Designing a nanobody against regulatory protein RecX from Spiribacter

RecX target: MADAPEESSPEAIRECCIRLLARREHSRLELQRKLEAREFPRAAIPAVLDALTEENLLSDQRFAEMFARTRCENGQGPMKIRADLQARGIDSAEIDRSLELVDDTWLDYCRAAWRRRFGVAPADRRDWSRQARFLAGRGFSAELVRRVLDETANEADNTDI

Starting nanobody, numbered sequentially along the chain: QVQLQQSGGGLVQAGGSLRLSCAASGRTKNTYVRGWFRQAPGKEREFVGGILLQQGLTTYADSVRGRFTISRDDAKATVYLQMNSLKPEDTAVYYCATGKYGFEEFLTNQSGIWGQGTQVTVSS

Backbone model:
């Protein structure tokens, strides 16, 4: 008779999930993938994840909100955050809600990213395009990028008397 | 902004018990983690244990596992550290801290708010 826990038991799956969730929030899909990579049986996983969700230990909503907040404070724009949340199994309605719950406006986040990297209005059309490509690469929409860069051009014009 | 007020602590003989308190005041909207750290003279600050405030999940350092227990009173915005079976090596200044992101990001980034510290002395 072995007293060692069965490596494929629901209890073993649960213990693995608890260790992962204690470190940070995860999406359901993220946990599923980590469990499959550890070769837990796919048939046993859904019941454990359902139980963790009912216990409020696993929440796609909390994961998405915290993911969005962390990433936008690190200078990522909404298009990149959306793609990353989609890849982690978060549906469009939840993504939309999470992107709206960040602390500042996306215009403010875009303005902050511009100020940190450049801080000076584009010198010419080539520089405008270079600055725009950087901000787009961070995941800011073309509309937000244009508004921020137009804003800097207007301020430069207004300081010329 | 959130502020942390610590209480409890003091002198106790080995084998004894103490309970530390960490009360949060001010804006607590985005405080998802509360943790306890300690620093003995001449040593680096070390993690003792923490709690995820929404889930209630607790984590402990190996040196205190089974002897220390974290609990909370959400109505008072207070987290407690119950320290049992105290040993002389538990002597340190204990700090409470809180953070607004997940536990891993809290510990690695050290962006949380810290309490003032509470001395715990365990005599042999």
């Amino acid at each position: 008779m072995a007293d060692a826990p069965e490596e494929s038991s629901p209890e073993a799956i649960r213990e693995c999930c608890i260790r992962l969730l204690a470190r940070r929030e995860h999406s359901r899909l993220e946990l599923q993938r980590k469990l499959e990579a550890r070769e837990f049986p796919r048939a046993a996983i859904p019941a454990v994840l359902d139980a963790l969700t009912e216990e409020n230990l696993l929440s796609d909503q909390r994961f998405a909100e915290m993911f969005a907040r962390t990433r936008c404070e690190n200078g990522q724009g909404p298009m990149k955050i959306r793609a990353d949340l989609q890849a982690r199994g978060i549906d469009s309605a939840e993504i939309d809600r999470s992107l709206e719950l960040v602390d500042d406006t996306w215009l403010d986040y875009c303005r902050a990213a511009w100020r940190r990297r450049f801080g000076v209005a584009p010198a010419d059309r080539r520089d405008w395009s270079r600055q725009a490509r950087f901000l787009a690469g961070r995941g800011f929409s073309a509309e937000l990028v244009r508004r921020v860069l137009d804003e800097t051009a207007n301020e430069a014009d207004n300081t010329d008397i | 902004q959130v502020q942390l007020q610590q209480s409890g602590g003091g002198l106790v003989q080995a084998g004894g018990s103490l309970r530390l308190s960490c009360a949060a005041s001010g804006r607590t909207k985005n405080t998802y983690v509360r943790g306890w750290f300690r620093q003995a003279p001449g040593k680096e600050r070390e993690f003792v244990g923490g709690i995820l405030l929404q889930q209630g999940l607790t984590t402990y350092a190996d040196s205190v596992r089974g002897r220390f227990t974290i609990s909370r009173d959400d109505a008072k915005a207070t987290v407690y550290l119950q320290m049992n079976s105290l040993k002389p090596e538990d002597t340190a200044v204990y700090y409470c801290a809180t953070g607004k992101y997940g536990f891993e990001e809290f510990l690695t980034n050290q962006s949380g708010i810290w309490g003032q510290g509470t001395q715990v002395t365990v005599s042999s």

All structures and binding outcomes here are computed rather than measured.

1. Which binds RecX more strongly, the F106L candidate or the starting design? The starting design is predicted to. The binder's Phe106, in CDR3, has no consistent contact with the target, and the leucine version cannot be placed reliably on RecX. Contacts do not explain the loss, though the ring may help support the loop.

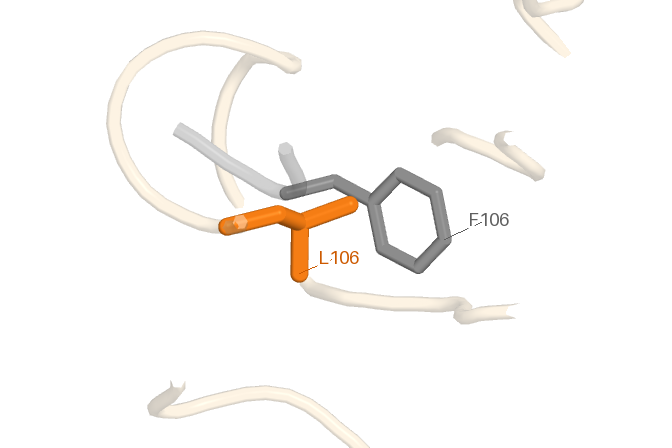
F106L, with no target residue near enough to draw; close-ups show the old side chain in gray, the new one in orange and target residues in blue. Dashes in these pictures mark polar contacts in a single prediction; a bond that most other predictions lack is treated as absent in the text.

2. Compared with the starting design, does Y32S improve binding? No, predicted binding declines. The binder's Tyr32, in CDR1, rests against the target's Met66, and with serine no dependable complex emerges. A small polar side chain probably cannot cover the methionine as an aromatic ring does.

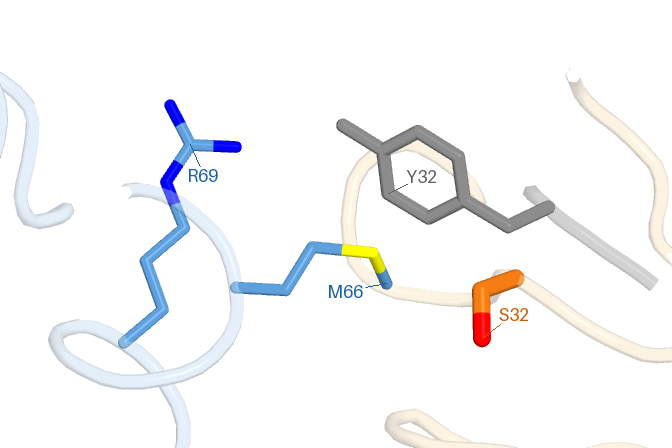
Y32S beside the target's Met66 and Arg69.

3. Were the binder to carry L57M, how would it fare? Likely worse than the starting design. The binder's Leu57, in CDR2, sits in a hydrophobic patch formed by the target's Ile18, Leu21, Ala22 and its own Leu57. The candidate's binding mode is uncertain, but since methionine is also hydrophobic, the loss suggests that shape matters here.

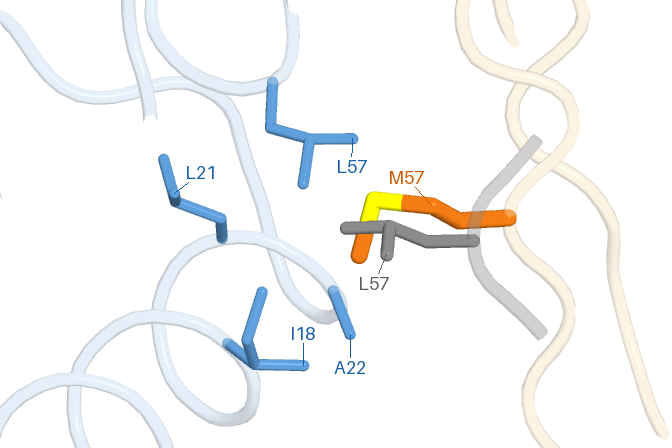
L57M with the target's Ile18, Leu21, Ala22 and Leu57.

4. Does N30F+Q55H+L57I cost us anything? Yes, predicted binding weakens. In the starting binder, Asn30 in CDR1 only grazes the target's Arg69 and Asp103. Gln55 in CDR2 hydrogen-bonds to the target's Glu25 and lies against its Leu57 and Arg62, while binder Leu57 fills the hydrophobic patch. With three mutations and no trustworthy structure, the loss cannot be assigned to any one of them.

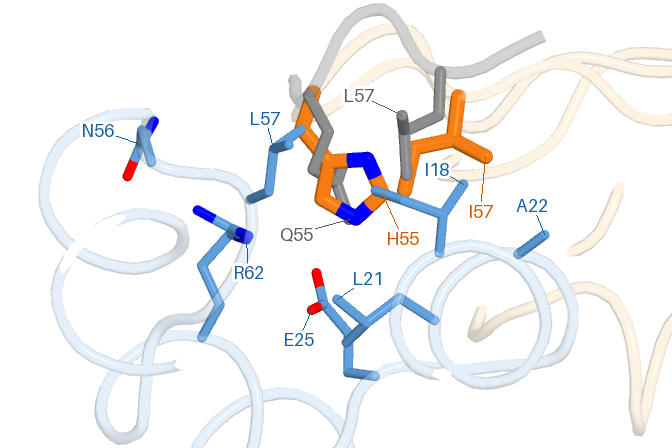
Q55H+L57I with target residues including Ala22, Glu25, Leu57 and Arg62.

5. Which binds more strongly, G102V or the starting design? The starting design, by prediction. The binder's Gly102, in CDR3, makes only glancing contact with the target's Arg23, and the valine's contacts remain unresolved. A branched side chain may crowd the loop or restrict a backbone shape that glycine allows.

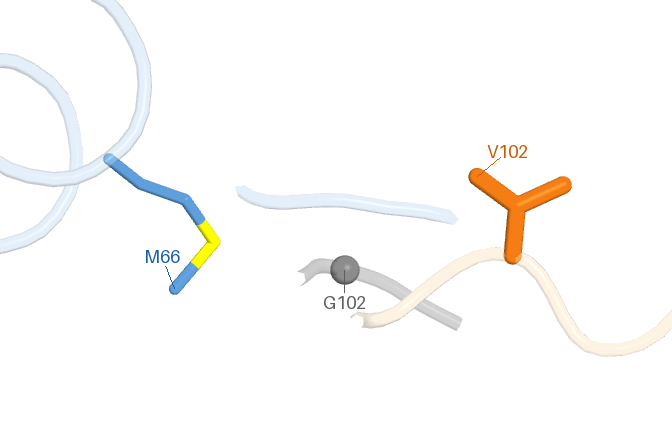
G102V laid onto the earlier design's pose, with the target's Met66.

6. Does Q55R+L57Y+K100H improve on the starting design? No, it is expected to bind more weakly. The mutations replace the binder's hydrogen-bonding Gln55, its leucine in the hydrophobic patch, and Lys100 in CDR3, which forms a salt bridge with the target's Glu73. No clear arrangement results. Tyrosine may be too bulky, and mostly neutral histidine is a poor salt-bridge partner, but neither effect is isolated.

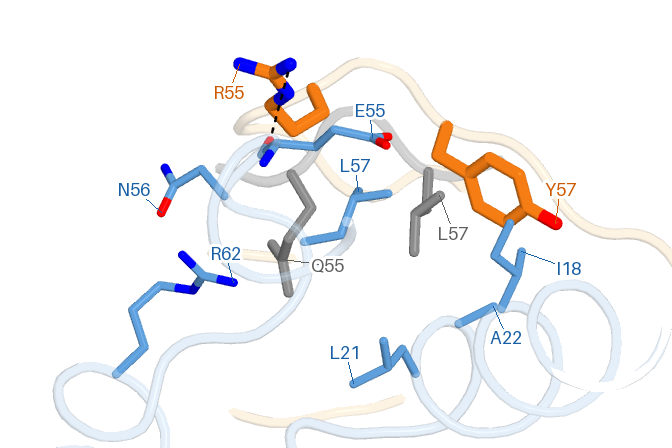
Q55R+L57Y with target residues including Leu21, Ala22, Leu57 and Arg62.

7. How would the binder fare with L57A+T59Y+E105M? Likely worse than the starting design. The binder's Thr59 (CDR2) and Glu105 (CDR3) merely brush the target's Ala22 and Thr70, respectively, whereas its Leu57 is well packed. Alanine's short reach is a plausible cause, although the other mutations may contribute and the new contacts are unknown.

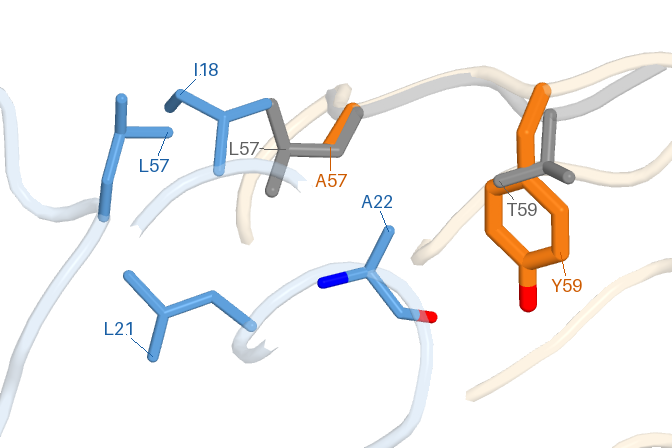
L57A+T59Y laid onto the earlier design's pose, with the target's Ile18, Leu21, Ala22 and Leu57.

8. Does L52M cost any binding? No, it gains predicted binding and becomes the best design so far. The binder's Leu52, in CDR2, meets the target's Ala22, while methionine keeps that contact and reaches Arg24 and Glu25 in the adjoining target loop. Its longer, unbranched chain seems to follow this surface better. Elsewhere, binder Phe103 gains packing against target Arg23, and binder Gln55 loses its packing against target Arg62.

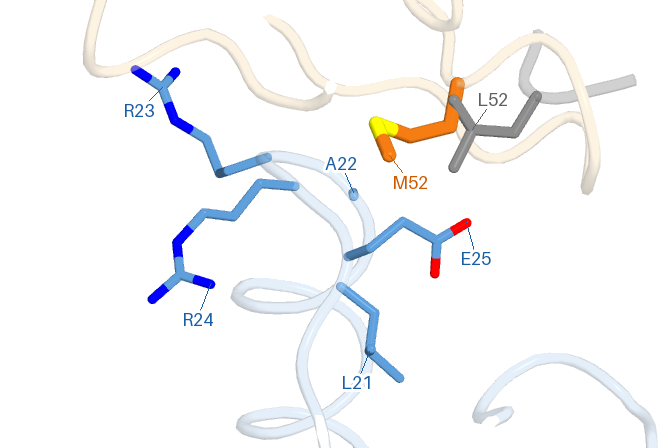
L52M with the target's Leu21 through Glu25.

9. Which binds more strongly, Y32F+T58R+T59V or the best design so far? The best design so far, by a large predicted margin. There, binder Tyr32 lies against target Met66, and in CDR2 Thr59 rests on target Ala22 while Thr58 skims it. The mutations remove three hydroxyls and add a bulky positive charge, but without a credible complex it is unclear which change matters.

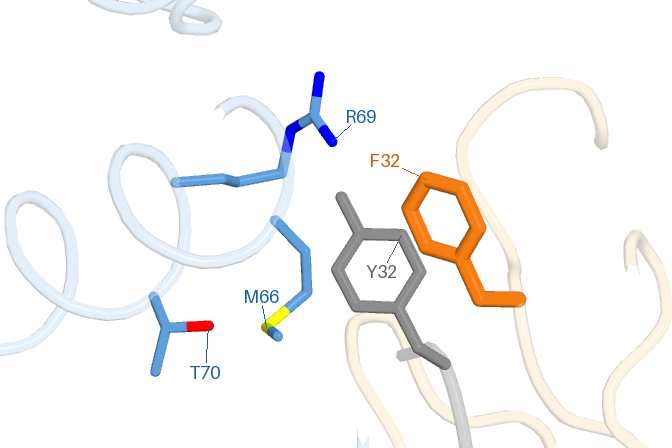
Y32F with the target's Met66, Arg69 and Thr70.

10. Does L57I alone improve on the best design so far? No, predicted binding falls sharply. The binder's Leu57 nestles against the target's Leu21, Ala22 and Leu57, whereas the isoleucine candidate finds no reliable placement. Isoleucine has the same size but branches closer to the backbone, which suggests that this position needs leucine's particular shape.

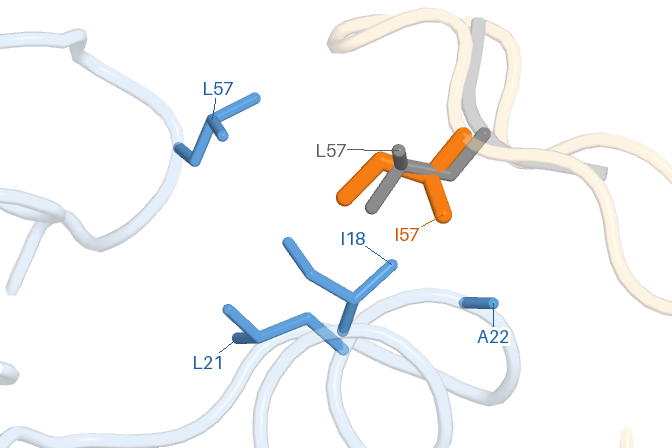
L57I with the target's Ile18, Leu21, Ala22 and Leu57.

11. Were the binder to carry L57F+T59G+F103Y, how would it fare? Likely far worse than the best design so far. Before mutation, binder Leu57 and Thr59 both meet target Ala22, and binder Phe103 in CDR3 holds target Arg23 through packing and a backbone-to-backbone hydrogen bond. The new interface is undetermined. A poor fit of phenylalanine in the hydrophobic patch would agree with earlier candidates, though all three mutations may contribute.

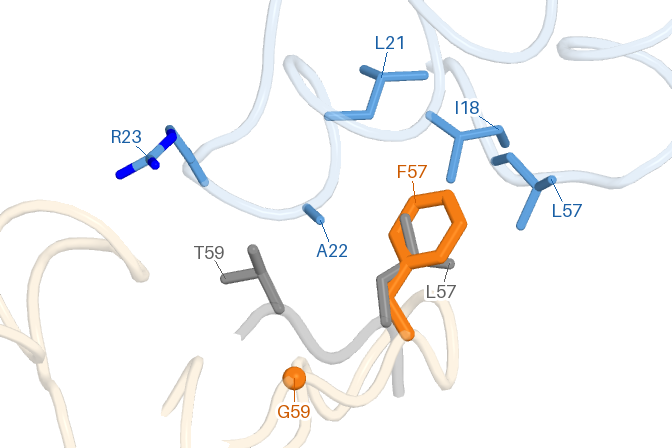
L57F+T59G with the target's Ile18, Leu21, Ala22, Arg23 and Leu57.

12. Does Q54G cost us anything? No, predicted binding improves, and the mutation is kept. The binder's Gln54, in CDR2, leans on target Arg62, while glycine only just reaches the target's Glu25 and Arg62. The gains appear elsewhere: binder Gln55 hydrogen-bonds to the backbone of target Leu21, and binder Arg27 forms a salt bridge with target Asp104. Removing the side chain may let the loops settle more favorably.

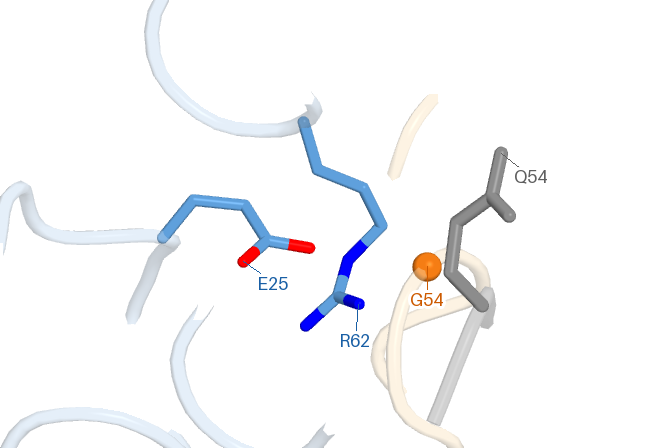
Q54G with the target's Glu25 and Arg62.

13. Which binds more strongly, Q55S+Y101V or the best design so far? The candidate is predicted to, and both mutations carry forward. Binder Ser55 still touches target Leu57 but lacks glutamine's hydrogen bond to target Leu21. In CDR3, Val101 keeps tyrosine's packing against target Thr70 without its hydrogen bond to target Asn74. The binder's Met52 and Phe103 pick up contacts with the target's Glu25 and Ala22, respectively, while its Arg27 loses the salt bridge. Smaller side chains may permit packing that outweighs the lost polar bonds, but neither mutation can be credited alone.

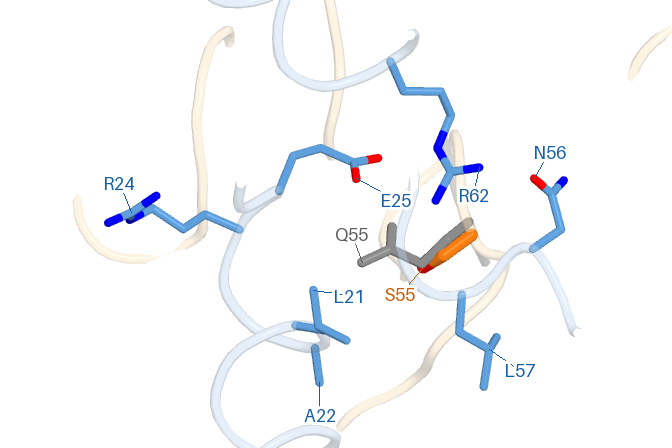
Q55S with target residues including Leu21, Glu25, Leu57 and Arg62.

14. Does N30R+Y32S improve on the best design so far? No, predicted binding is on a par, and the pair is not kept. Binder Asn30 hydrogen-bonds to the target's Glu73 and Asp103, whereas arginine packs against that aspartate and forms a salt bridge with it. Binder Ser32 gives up most of tyrosine's contact with target Met66, and binder Lys29 no longer sits near the like-charged target Arg69. Since Y32S alone hurts the starting design, better electrostatics may offset lost packing here, although the surrounding sequence also differs.

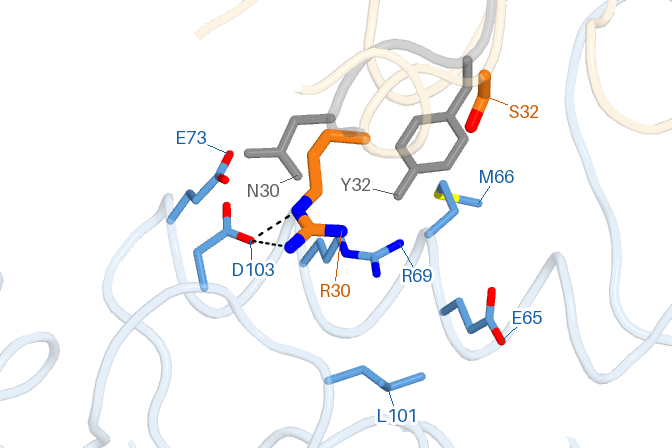
N30R+Y32S with target residues including Met66, Arg69, Glu73 and Asp103.

15. How would the binder fare with V33A+K100R+F103V? Likely better, and this becomes the best design so far. Binder position 33, in CDR1, has no lasting target contact before or after. Binder Arg100 loses lysine's salt bridge to target Glu73, only grazing it and target Thr70. Binder Val103 keeps the backbone hydrogen bond and packing with target Arg23 but lets go of target Ala22. Meanwhile, binder Glu104 gains packing and a backbone-to-backbone hydrogen bond with that Arg23, and binder Lys29 gains a backbone hydrogen bond to target Arg69. Together, the mutations may seat the loop backbones better.

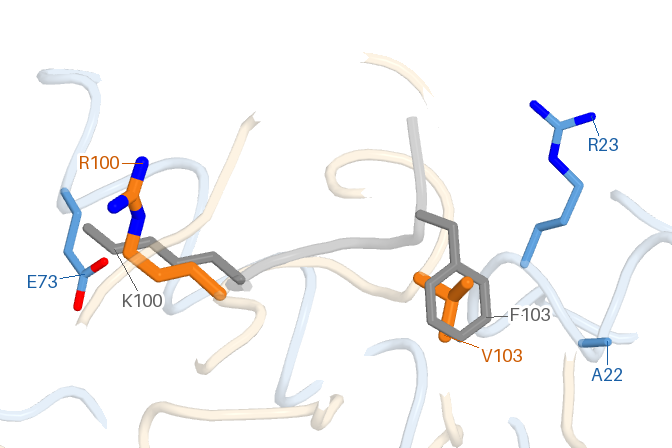
K100R+F103V with the target's Ala22, Arg23 and Glu73.

16. Does K29W+M52K+V103F cost any binding? Yes, the predicted loss is large, and no convincing complex forms. The mutations replace binder residues that engage the target's Arg69, its Ala22, Arg24 and Glu25, and its Arg23, respectively. Lysine at binder position 52 may bring an unwelcome charge near target Arg24. Earlier best designs accommodate Phe103, so it seems a less likely sole cause, but the effects are not separated.

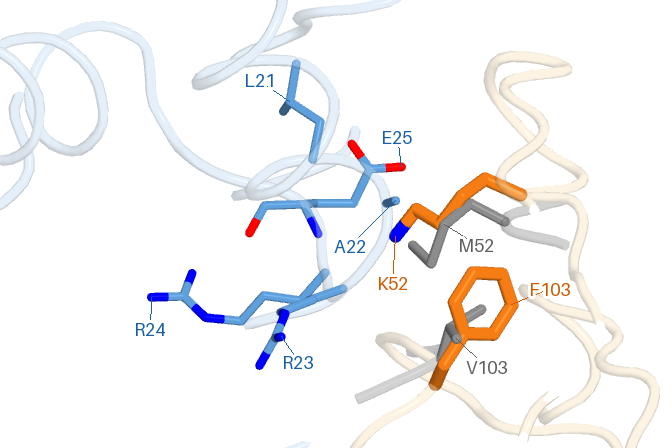
M52K+V103F with the target's Leu21 through Glu25.

17. Which binds more strongly, R27Y+N30V+L57T or the best design so far? The best design so far is predicted to. In CDR1, Arg27 forms a salt bridge and Asn30 a hydrogen bond with target Asp103, and both bonds vanish. Binder Tyr27 finds no steady partner, Val30 rests on target Arg69, and Lys29 loses its backbone hydrogen bond to that arginine. Binder Thr57, smaller and more polar than leucine, retains only Ala22 of the target's hydrophobic patch. Both the polar and hydrophobic losses plausibly contribute.

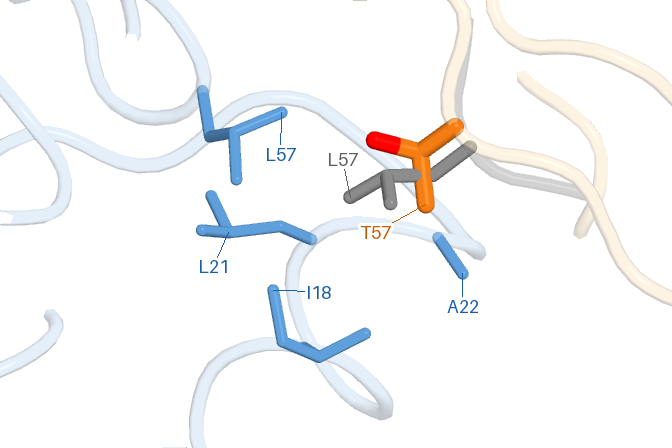
L57T with the target's Ile18, Leu21, Ala22 and Leu57.

The best design overall is candidate 15, which carries V33A+L52M+Q54G+Q55S+K100R+Y101V+F103V and is predicted to bind far better than the starting design.

Final sequence: QVQLQQSGGGLVQAGGSLRLSCAASGRTKNTYARGWFRQAPGKEREFVGGIMLGSGLTTYADSVRGRFTISRDDAKATVYLQMNSLKPEDTAVYYCATGRVGVEEFLTNQSGIWGQGTQVTVSS

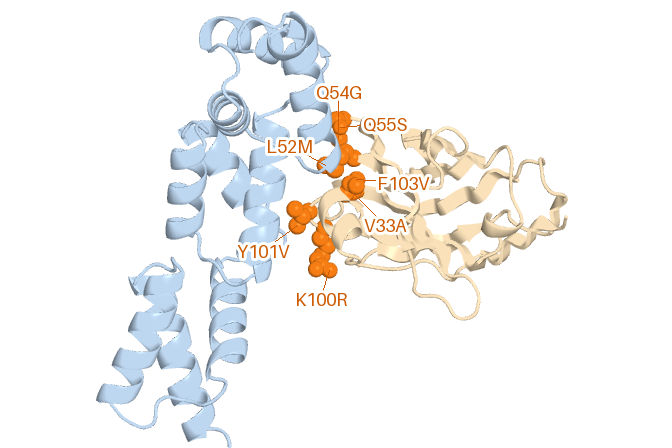
The final complex, with the target in pale blue, the binder in pale orange and side chains that differ from the start as orange spheres.

The predictions favor a binder whose CDR2 fits the target's hydrophobic patch at Ile18, Leu21, Ala22 and Leu57. Leucine suits binder position 57: every candidate replacing it fares worse, even with methionine or isoleucine as the only change. Flexible methionine is favored at binder position 52, where it spans the target's Ala22, Arg24 and Glu25, and glycine is favored at 54. Small Ser55, which arrives together with Val101, suffices to touch target Leu57.

In CDR3, the modelled interface rests on Val103 and Glu104 pairing their backbones with that of target Arg23, with binder Leu107 packing alongside. Aromatic rings at binder positions 101 and 103 appear dispensable, as does the salt bridge from position 100. In CDR1, positive Arg27 and polar Asn30 engage target Asp103, Lys29 makes a backbone hydrogen bond to target Arg69, and aromatic Tyr32 covers target Met66 while also bonding to that arginine.

The predictions argue against replacing binder Leu57, shrinking Tyr32 without compensation, or assuming that Gly102 and Phe106 are free to change because they make little contact. More tentatively, since the evidence comes from combined mutations, they disfavor a positive charge at binder position 52 and the loss of CDR1's polar bonds to target Asp103.